The surface that the binder covered was built from helices and adjoining loops, and it mixed hydrophobic side chains with charged ones. It belonged to an excisionase family DNA binding protein from Pseudonocardia, and the binder was a nanobody of 118 residues. All structures and binding outcomes described here were computed, and none was measured in an assay.

Target sequence, possibly one domain of the protein: MSGVPDRLLNSSELAELLHVNVKTVQRWVRAGRIRPTMTTPGGQYRFSLDDVREQLGQPRRRPDAD

Starting nanobody: QVQLVESGGGLVRPGGSLRLSCAASGSLSSSTIMGWYRQAPGKQRELVARILGRLIIDYADSVKGRFTISRDNAKNAVYLQMNSLKPEDTAVYYCNADDIDYPSENYWGQGTQVTVSS

Here is the predicted structure of the unmutated complex.
């Protein structure tokens, strides 16, 4: 994606887009299912949609090479 | 517990369109990713498109610009609009429901045949 960064959504905005409760987004972050794109100095999560798409598109992390 | 039923498949000429539907016969949680996969004879099942809530997650590169996934969350239904169909789109199309919170709640439909042929 070149030239135009996605705006960052807070947890409530992401929850509305995903049609889930904001507590669900927060639970996913704590469980490591979704990682925020950044966390503000005040501890608030921010999400880019491209980052969220990438994370949801990966069913699991690839295991380390054996 | 949840059954997924696909419909809308059929025989269509190249360049034609079809609309697939998938309905769930039970309650799906709001944390459920819904998607379409397809499997052609002698090939592995491949992802076509996925959606969570109103967020389209991905499309396979081979269908971008031609296929559109959409979801009616109130009806627990997901759709696949297939335009500009090509012979290589011939496959059995499967609906999938995959719960983010409960990984053991991963459901597949029985499939609907799509055949694109002269």
């Amino acid at each position: 994606m070149s030239g135009v960064p996605d705006r960052l959504l807070n947890s409530s905005e992401l929850a509305e887009l995903l049609h889930v409760n904001v507590k669900t987004v927060q639970r996913w972050v704590r469980a490591g299912r979704i990682r925020p794109t950044m966390t503000t100095p005040g501890g608030q999560y921010r999400f880019s949609l491209d980052d969220v798409r990438e994370q949801l598109g990966q069913p699991r992390r690839r295991p380390d090479a054996d | 517990q949840v059954q997924l039923v696909e419909s809308g498949g059929g025989l269509v000429r190249p360049g034609g369109s079809l609309r697939l539907s998938c309905a769930a016969s039970g309650s799906l949680s709001s944390s459920t990713i819904m998607g379409w996969y397809r499997q052609a004879p002698g090939k592995q099942r491949e992802l076509v498109a996925r959606i969570l809530g109103r967020l389209i997650i991905d499309y396979a590169d081979s269908v971008k610009g031609r296929f559109t996934i959409s979801r009616d969350n109130a009806k627990n239904a997901v759709y696949l609009q297939m335009n500009s169909l090509k012979p290589e789109d011939t496959a059995v199309y499967y609906c999938n429901a995959d719960d983010i919170d409960y990984p053991s709640e991963n459901y597949w439909g029985q499939g609907t045949q799509v055949t694109v042929s002269s």

Residues are numbered sequentially along each chain, without an antibody numbering scheme. In the starting model, the nanobody's CDR2 loop lay against the target's Leu17, Leu18 and Leu56, while CDR1 and CDR3 met the target's Trp28. This design served as the first running best.

## Variant 1: positions 52, 55 and 101

Changing leucines 52 and 55 to isoleucine and aspartate 101 to serine in the binder produced much looser predicted binding than the running best. Both CDR2 leucines had rested on the target's Leu18, and Asp101 in CDR3 had formed a salt bridge with the target's Arg27. Isoleucine branches closer to the backbone and serine has no charge, so either change could have mattered, but the variant had no reliable pose to examine.

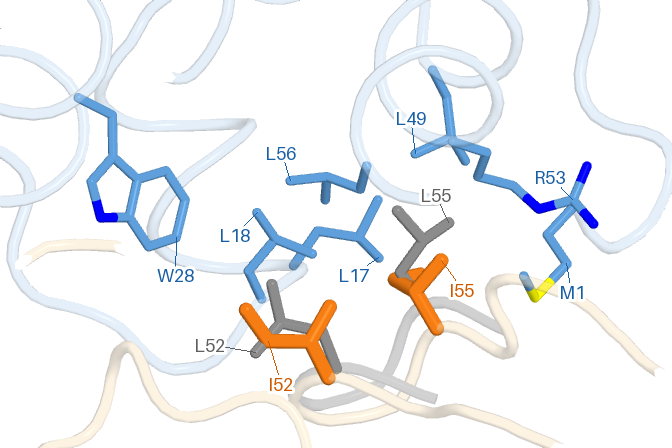
The isoleucine edits at 52 and 55 near target Leu17, Leu18 and Trp28, with old side chains gray, new ones orange and target residues blue. These views use one predicted model apiece and draw its polar contacts as dashes; a bond that most other predictions lack is treated as absent in the text.

## Variant 2: position 53

For the glycine 53 to proline variant, predicted affinity fell sharply. This CDR2 glycine had only grazed the target's Leu17, Leu18 and His19, and with proline the binder could not be placed confidently. Proline restricts the backbone, so the loop may have needed a conformation that glycine allowed.

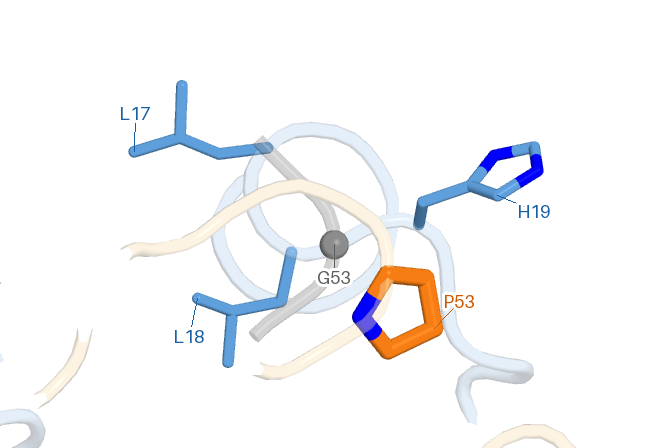
Glycine 53 to proline beside target Leu17, Leu18 and His19.

## Variant 3: positions 30, 53 and 55

The binder was modified by changing serine 30 to aspartate, glycine 53 to asparagine and leucine 55 to phenylalanine, and its computed affinity dropped steeply. Ser30 in CDR1 had touched the target's Val20, and Leu55 had packed against the target's Leu17, Leu18 and Arg53. No dependable complex emerged. A charge beside valine or extra bulk in CDR2 could each have been responsible.

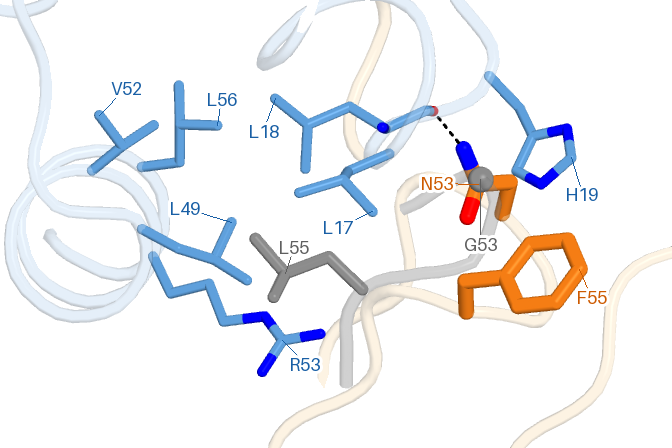
Leucine 55 to phenylalanine and glycine 53 to asparagine near target Leu17, Leu18, His19 and Arg53.

## Variant 4: positions 33, 100 and 101

Under the edits isoleucine 33 to phenylalanine, isoleucine 100 to arginine and aspartate 101 to glutamate, predicted affinity moved far downward. Ile33 in CDR1 had made no lasting contact, whereas Ile100 and Asp101 both lay on the target's Trp28. The new pose was uncertain. Arginine may have been unwelcome near the target's own arginines, though its effect was not isolated.

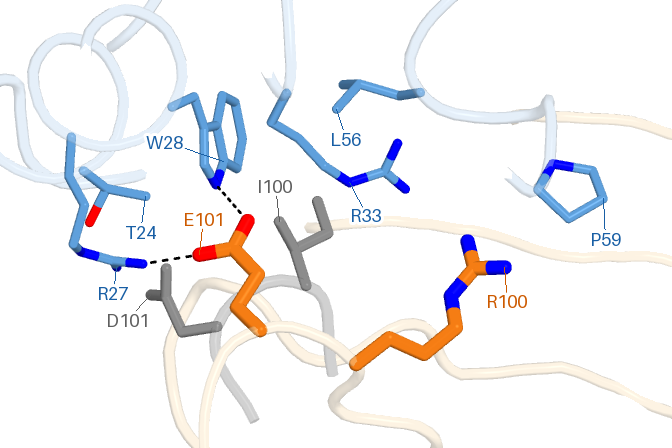
Aspartate 101 to glutamate and isoleucine 100 to arginine near target Arg27, Trp28 and Arg33.

## Variant 5: position 100

Changing isoleucine 100 to phenylalanine produced tighter predicted binding. Isoleucine had packed only against the target's Trp28. The phenyl ring kept that contact and reached the target's Arg33, Ile34, Leu56 and Arg60, while the backbone at 100 formed a hydrogen bond with Arg33. The binder's Leu52 also came against the target's Leu56.

A flat, nonpolar ring can lie against both hydrophobic residues and the long side chains of arginines, and it apparently filled space that isoleucine had left open. This variant became the running best, and Phe100 was carried forward.

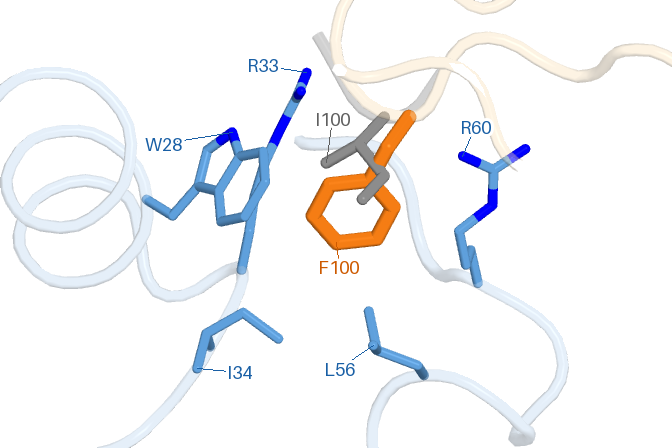
Isoleucine 100 to phenylalanine among target Trp28, Arg33, Ile34, Leu56 and Arg60.

## Variant 6: position 52

For the leucine 52 to valine variant, modelled affinity fell far below the running best. Leucine had packed against the target's Leu18 and Leu56, but valine merely brushed these and Leu17. The framework residue Asn73 also lost contact with the target's His19. Valine is hydrophobic but one carbon shorter, which suggested that this position needed reach.

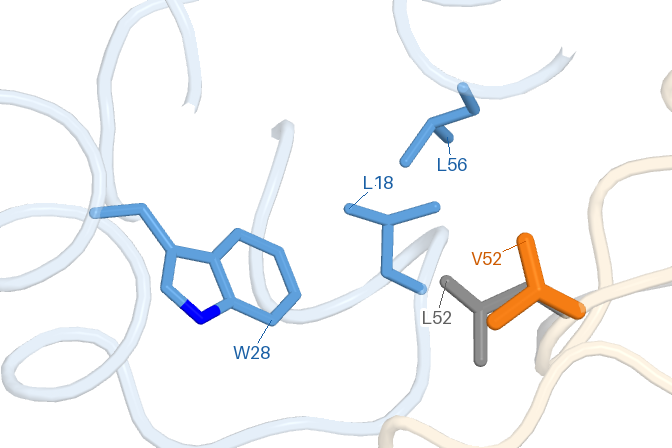
Leucine 52 to valine near target Leu18, Trp28 and Leu56.

## Variant 7: position 52

The binder was modified by changing leucine 52 to glutamate, and its predicted affinity fell heavily. No convincing pose was found. Glutamate has the length that valine lacked, but it would have put a charge against the target's Leu18 and Leu56, where shedding its water was probably costly.

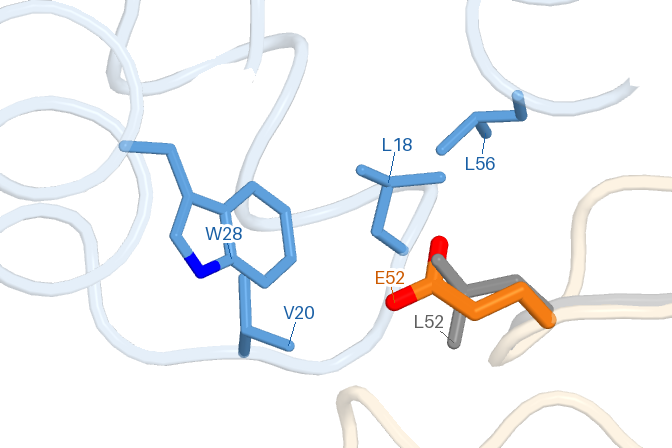
Leucine 52 to glutamate, laid onto the earlier design's pose, near target Leu18, Val20, Trp28 and Leu56.

## Variant 8: position 98

Under the edit aspartate 98 to glutamine, computed affinity moved sharply downward. In the running best, this CDR3 aspartate had formed a salt bridge with the target's Arg60, whereas neutral glutamine held no stable contact. The binder's Pro103 came to rest on Arg60, and its Ser30 left the target's Val20. The new packing apparently could not replace the charge pair.

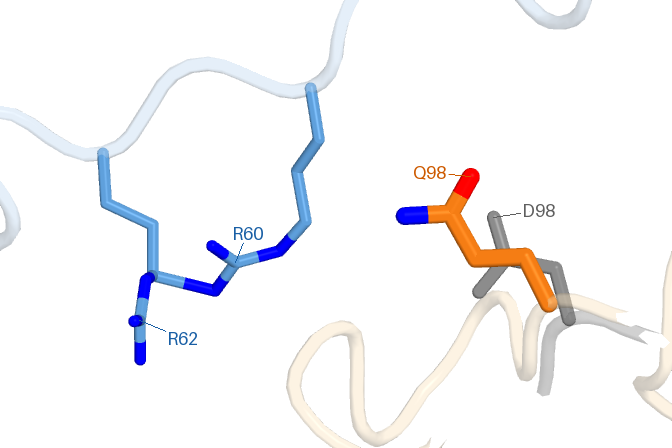
Aspartate 98 to glutamine near target Arg60 and Arg62.

## Variant 9: position 52

Changing leucine 52 to tryptophan produced roughly equivalent predicted binding. The indole ring kept leucine's contacts with the target's Leu18 and Leu56 and added Trp28, while the binder's Arg50 gained a hydrogen bond to the backbone of Leu56. The position thus seemed to accept a large hydrophobic group, although the added contacts brought no clear benefit. Leucine was retained.

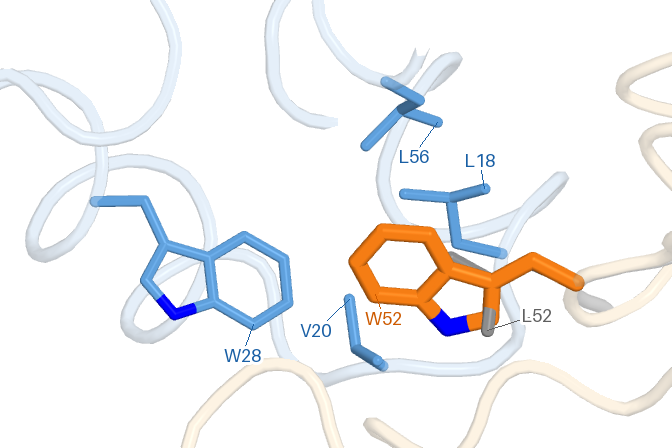
Leucine 52 to tryptophan near target Leu18, Val20, Trp28 and Leu56.

## Variant 10: position 55

For the leucine 55 to arginine variant, predicted affinity fell greatly. Leucine had sat against the target's Leu17, Leu18 and Arg53, and the variant gave no trustworthy pose. A positive charge probably suited neither the hydrophobic leucines nor the like-charged arginine.

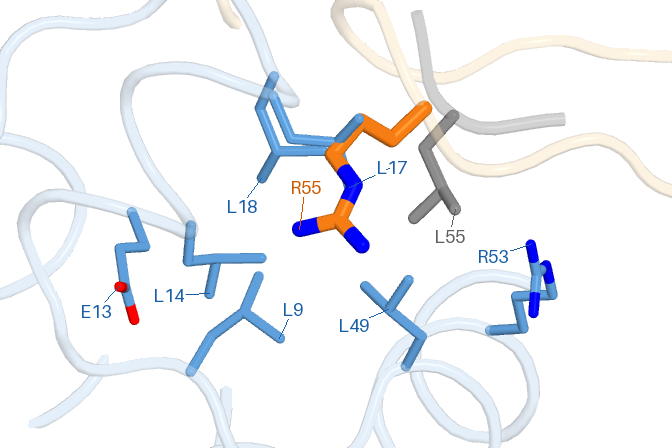
Leucine 55 to arginine, laid onto the earlier design's pose, near target Leu17, Leu18, Leu49 and Arg53.

## Variant 11: position 30

The binder was modified by changing serine 30 to threonine, and its predicted affinity held about steady. Both residues lay against the target's Val20. Threonine keeps the hydroxyl and adds only a methyl group, which seemed to matter little here. Serine was retained.

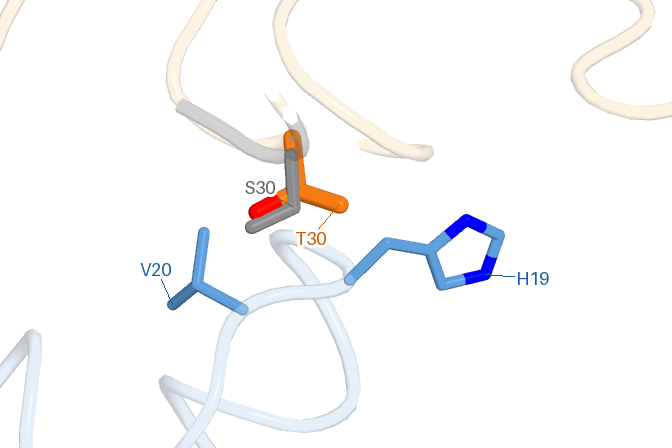
Serine 30 to threonine beside target His19 and Val20.

## Variant 12: positions 53, 56 and 100

Under the edits glycine 53 to glutamine, isoleucine 56 to serine and phenylalanine 100 to tyrosine, modelled affinity moved far downward. The binder's Ile56 in CDR2 had hydrogen bonded to the target's Arg53 through its backbone, which serine could in principle also do. Glutamine might have crowded CDR2, or tyrosine's hydroxyl might have fitted poorly where Phe100 had packed. With the pose unresolved, the cause remained open.

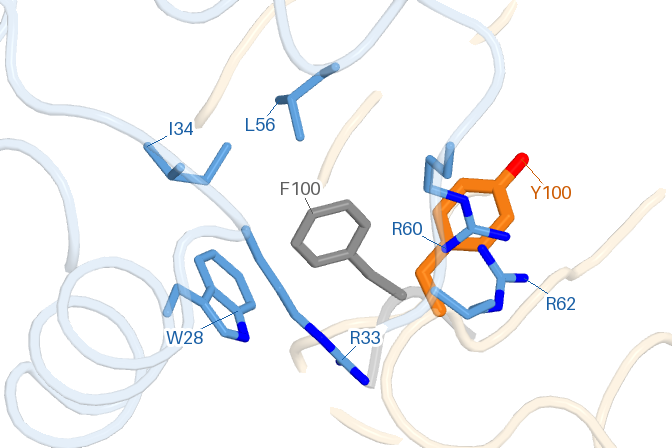
Phenylalanine 100 to tyrosine, laid onto the earlier design's pose, near target Trp28, Arg33, Ile34 and Leu56.

## Variant 13: position 31

Changing serine 31 to isoleucine produced looser predicted binding. This CDR1 serine had touched the target's Trp28. Isoleucine touched both Trp28 and Val20, but the binder's Ser30 lost its own contact with Val20. The larger side chain may have displaced its neighbor, although the contacts alone did not explain the decline.

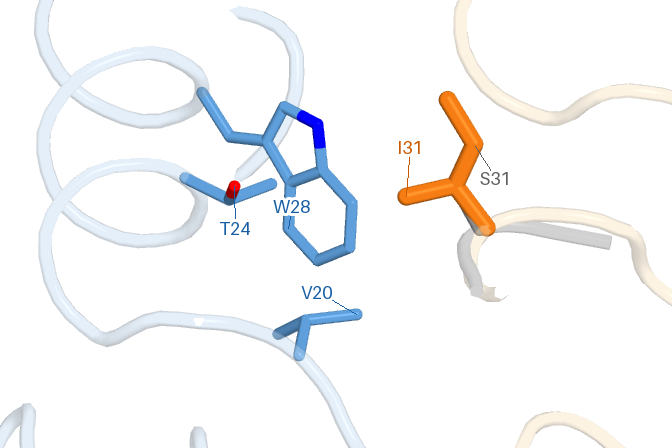
Serine 31 to isoleucine near target Val20, Thr24 and Trp28.

## Variant 14: positions 54, 100 and 101

For the variant with arginine 54 to isoleucine, phenylalanine 100 to glutamate and aspartate 101 to tyrosine, predicted affinity fell steeply. Arg54 in CDR2 had packed against the target's Leu17, with a hydrogen bond between their backbones. The CDR3 edits removed both the ring at 100 and the charge that paired with the target's Arg27. No reliable complex was obtained, and any of these changes could have contributed.

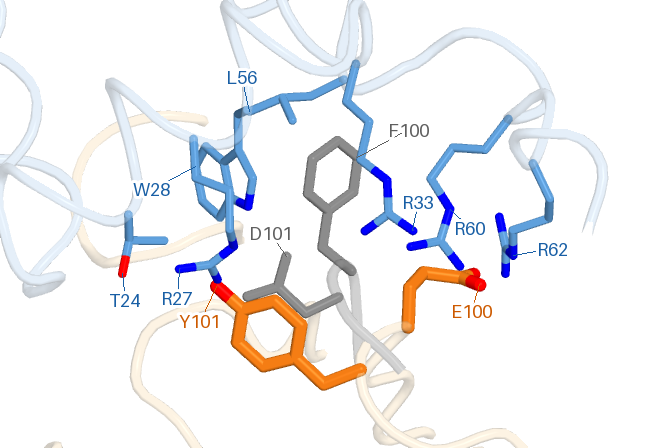
Phenylalanine 100 to glutamate and aspartate 101 to tyrosine, laid onto the earlier design's pose, near target Arg27, Trp28 and Arg33.

## Variant 15: positions 30, 50 and 101

The binder was modified by changing serine 30 to valine, arginine 50 to tyrosine and aspartate 101 to lysine, and its computed affinity dropped sharply. Ser30 had touched the target's Val20, and Arg50 in CDR2 had hydrogen bonded to the backbone of the target's Gly57. The variant's placement was uncertain. Lysine would have faced the target's Arg27 with a like charge, a plausible but unisolated cause.

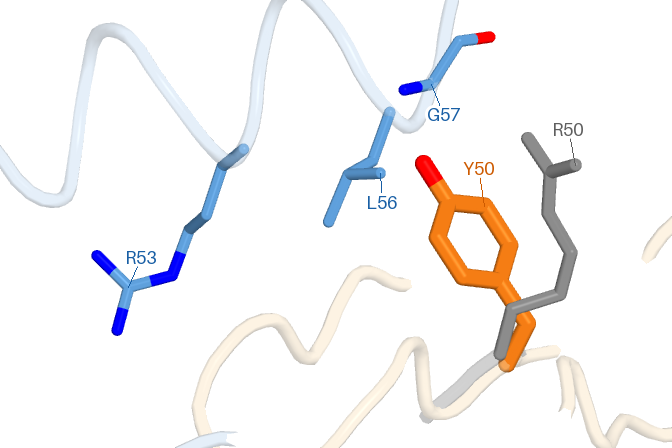
Arginine 50 to tyrosine, laid onto the earlier design's pose, near target Arg53, Leu56 and Gly57.

## Variant 16: position 100

Under the edit phenylalanine 100 to tryptophan, predicted affinity moved downward. Tryptophan kept the packing against the target's Trp28, Arg33, Leu56 and Arg60 and the backbone hydrogen bond to Arg33, but it no longer met Ile34. The binder's Pro103 gained contact with Arg60. The larger ring perhaps could not seat as deeply as phenylalanine.

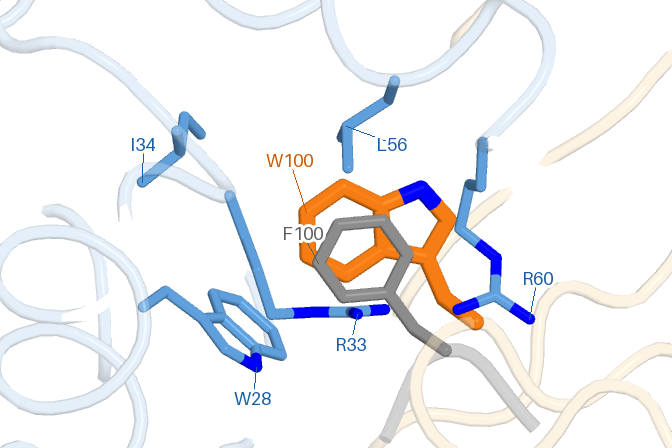
Phenylalanine 100 to tryptophan among target Trp28, Arg33, Ile34, Leu56 and Arg60.

## Variant 17: positions 50, 52 and 54

Changing arginine 50 to asparagine, leucine 52 to isoleucine and arginine 54 to glycine produced much looser predicted binding. Asn50 only skimmed the target's Leu56 and Gly57, Ile52 met Val20 and Trp28 instead of Leu18 and Leu56, and Gly54 lost the hold on Leu17. The binder's Ser30 and Asn73 also left their target partners, and Phe100 lost its backbone hydrogen bond. Such widespread losses suggested that the edits together had shifted the binder on the surface.

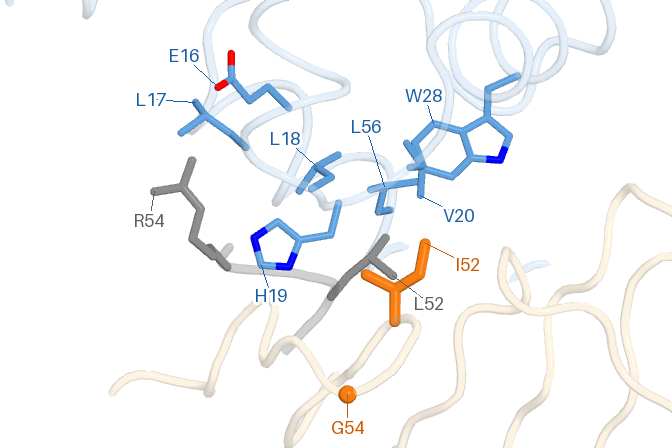
Leucine 52 to isoleucine and arginine 54 to glycine near target Leu17, Leu18, Val20 and Trp28.

## Variant 18: positions 50, 57 and 99

For the variant with arginine 50 to isoleucine, isoleucine 57 to leucine and aspartate 99 to asparagine, predicted affinity rose. Ile50 gave up the hydrogen bond to the target's Gly57 and packed against Arg60, as did the binder's Ile33 and framework Leu47. Leu57 in CDR2 kept the contact with the target's Leu56, and position 99 in CDR3 made no stable contact before or after. The binder's Leu55 gained the target's Leu49, while Ser30 lost the target's Val20 and Leu52 lost Leu56.

Replacing a positive charge with a hydrophobic group may have let the target's Arg60 settle against the binder, but no edit could be credited alone. All three were carried forward into the new running best.

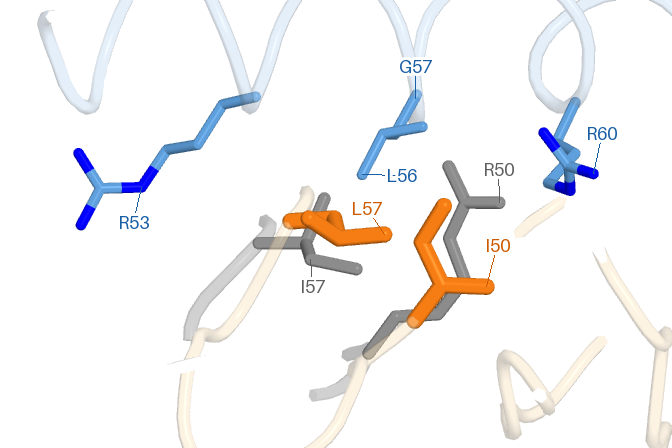
Isoleucine 57 to leucine and arginine 50 to isoleucine near target Arg53, Leu56, Gly57 and Arg60.

## The resulting design

Variant 18 was the best overall, carrying Ile50, Leu57, Asn99 and Phe100. Its predicted binding was far stronger than that of the start, and its interface was modelled with confidence.

Final nanobody: QVQLVESGGGLVRPGGSLRLSCAASGSLSSSTIMGWYRQAPGKQRELVAIILGRLILDYADSVKGRFTISRDNAKNAVYLQMNSLKPEDTAVYYCNADNFDYPSENYWGQGTQVTVSS

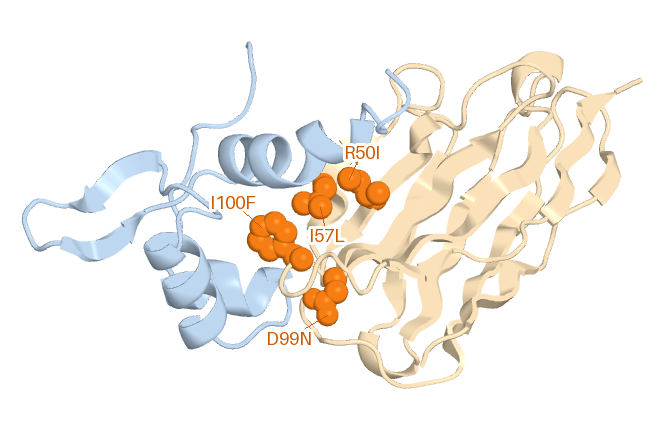
The whole final complex, with the target pale blue, the binder pale orange and side chains that differ from the start as orange spheres.

## What the predictions favored

The predictions favored hydrophobic packing joined to acidic partners for the target's arginines. At binder position 100, phenylalanine suited the site formed by the target's Trp28, Arg33, Ile34 and Leu56 better than isoleucine or tryptophan. Position 52 needed a hydrophobic side chain that reached the target's Leu18, either leucine or tryptophan. Leucines at 55 and 57 covered more of the target's hydrophobic patch, and the backbones at 54 and 56 supplied hydrogen bonds.

The binder's Asp98, Asp101 and Asp58 paired with the target's Arg60, Arg27 and Arg61, respectively, though only Asp98 was tested alone. The final model also placed the binder's Ile33, Leu47 and Ile50 against Arg60.

The predictions disfavored valine or glutamate at 52, arginine at 55, proline at 53, isoleucine at 31 and glutamine at 98. Every variant that replaced Gly53 or Asp101 fared much worse, usually alongside other edits, so the results supported keeping both.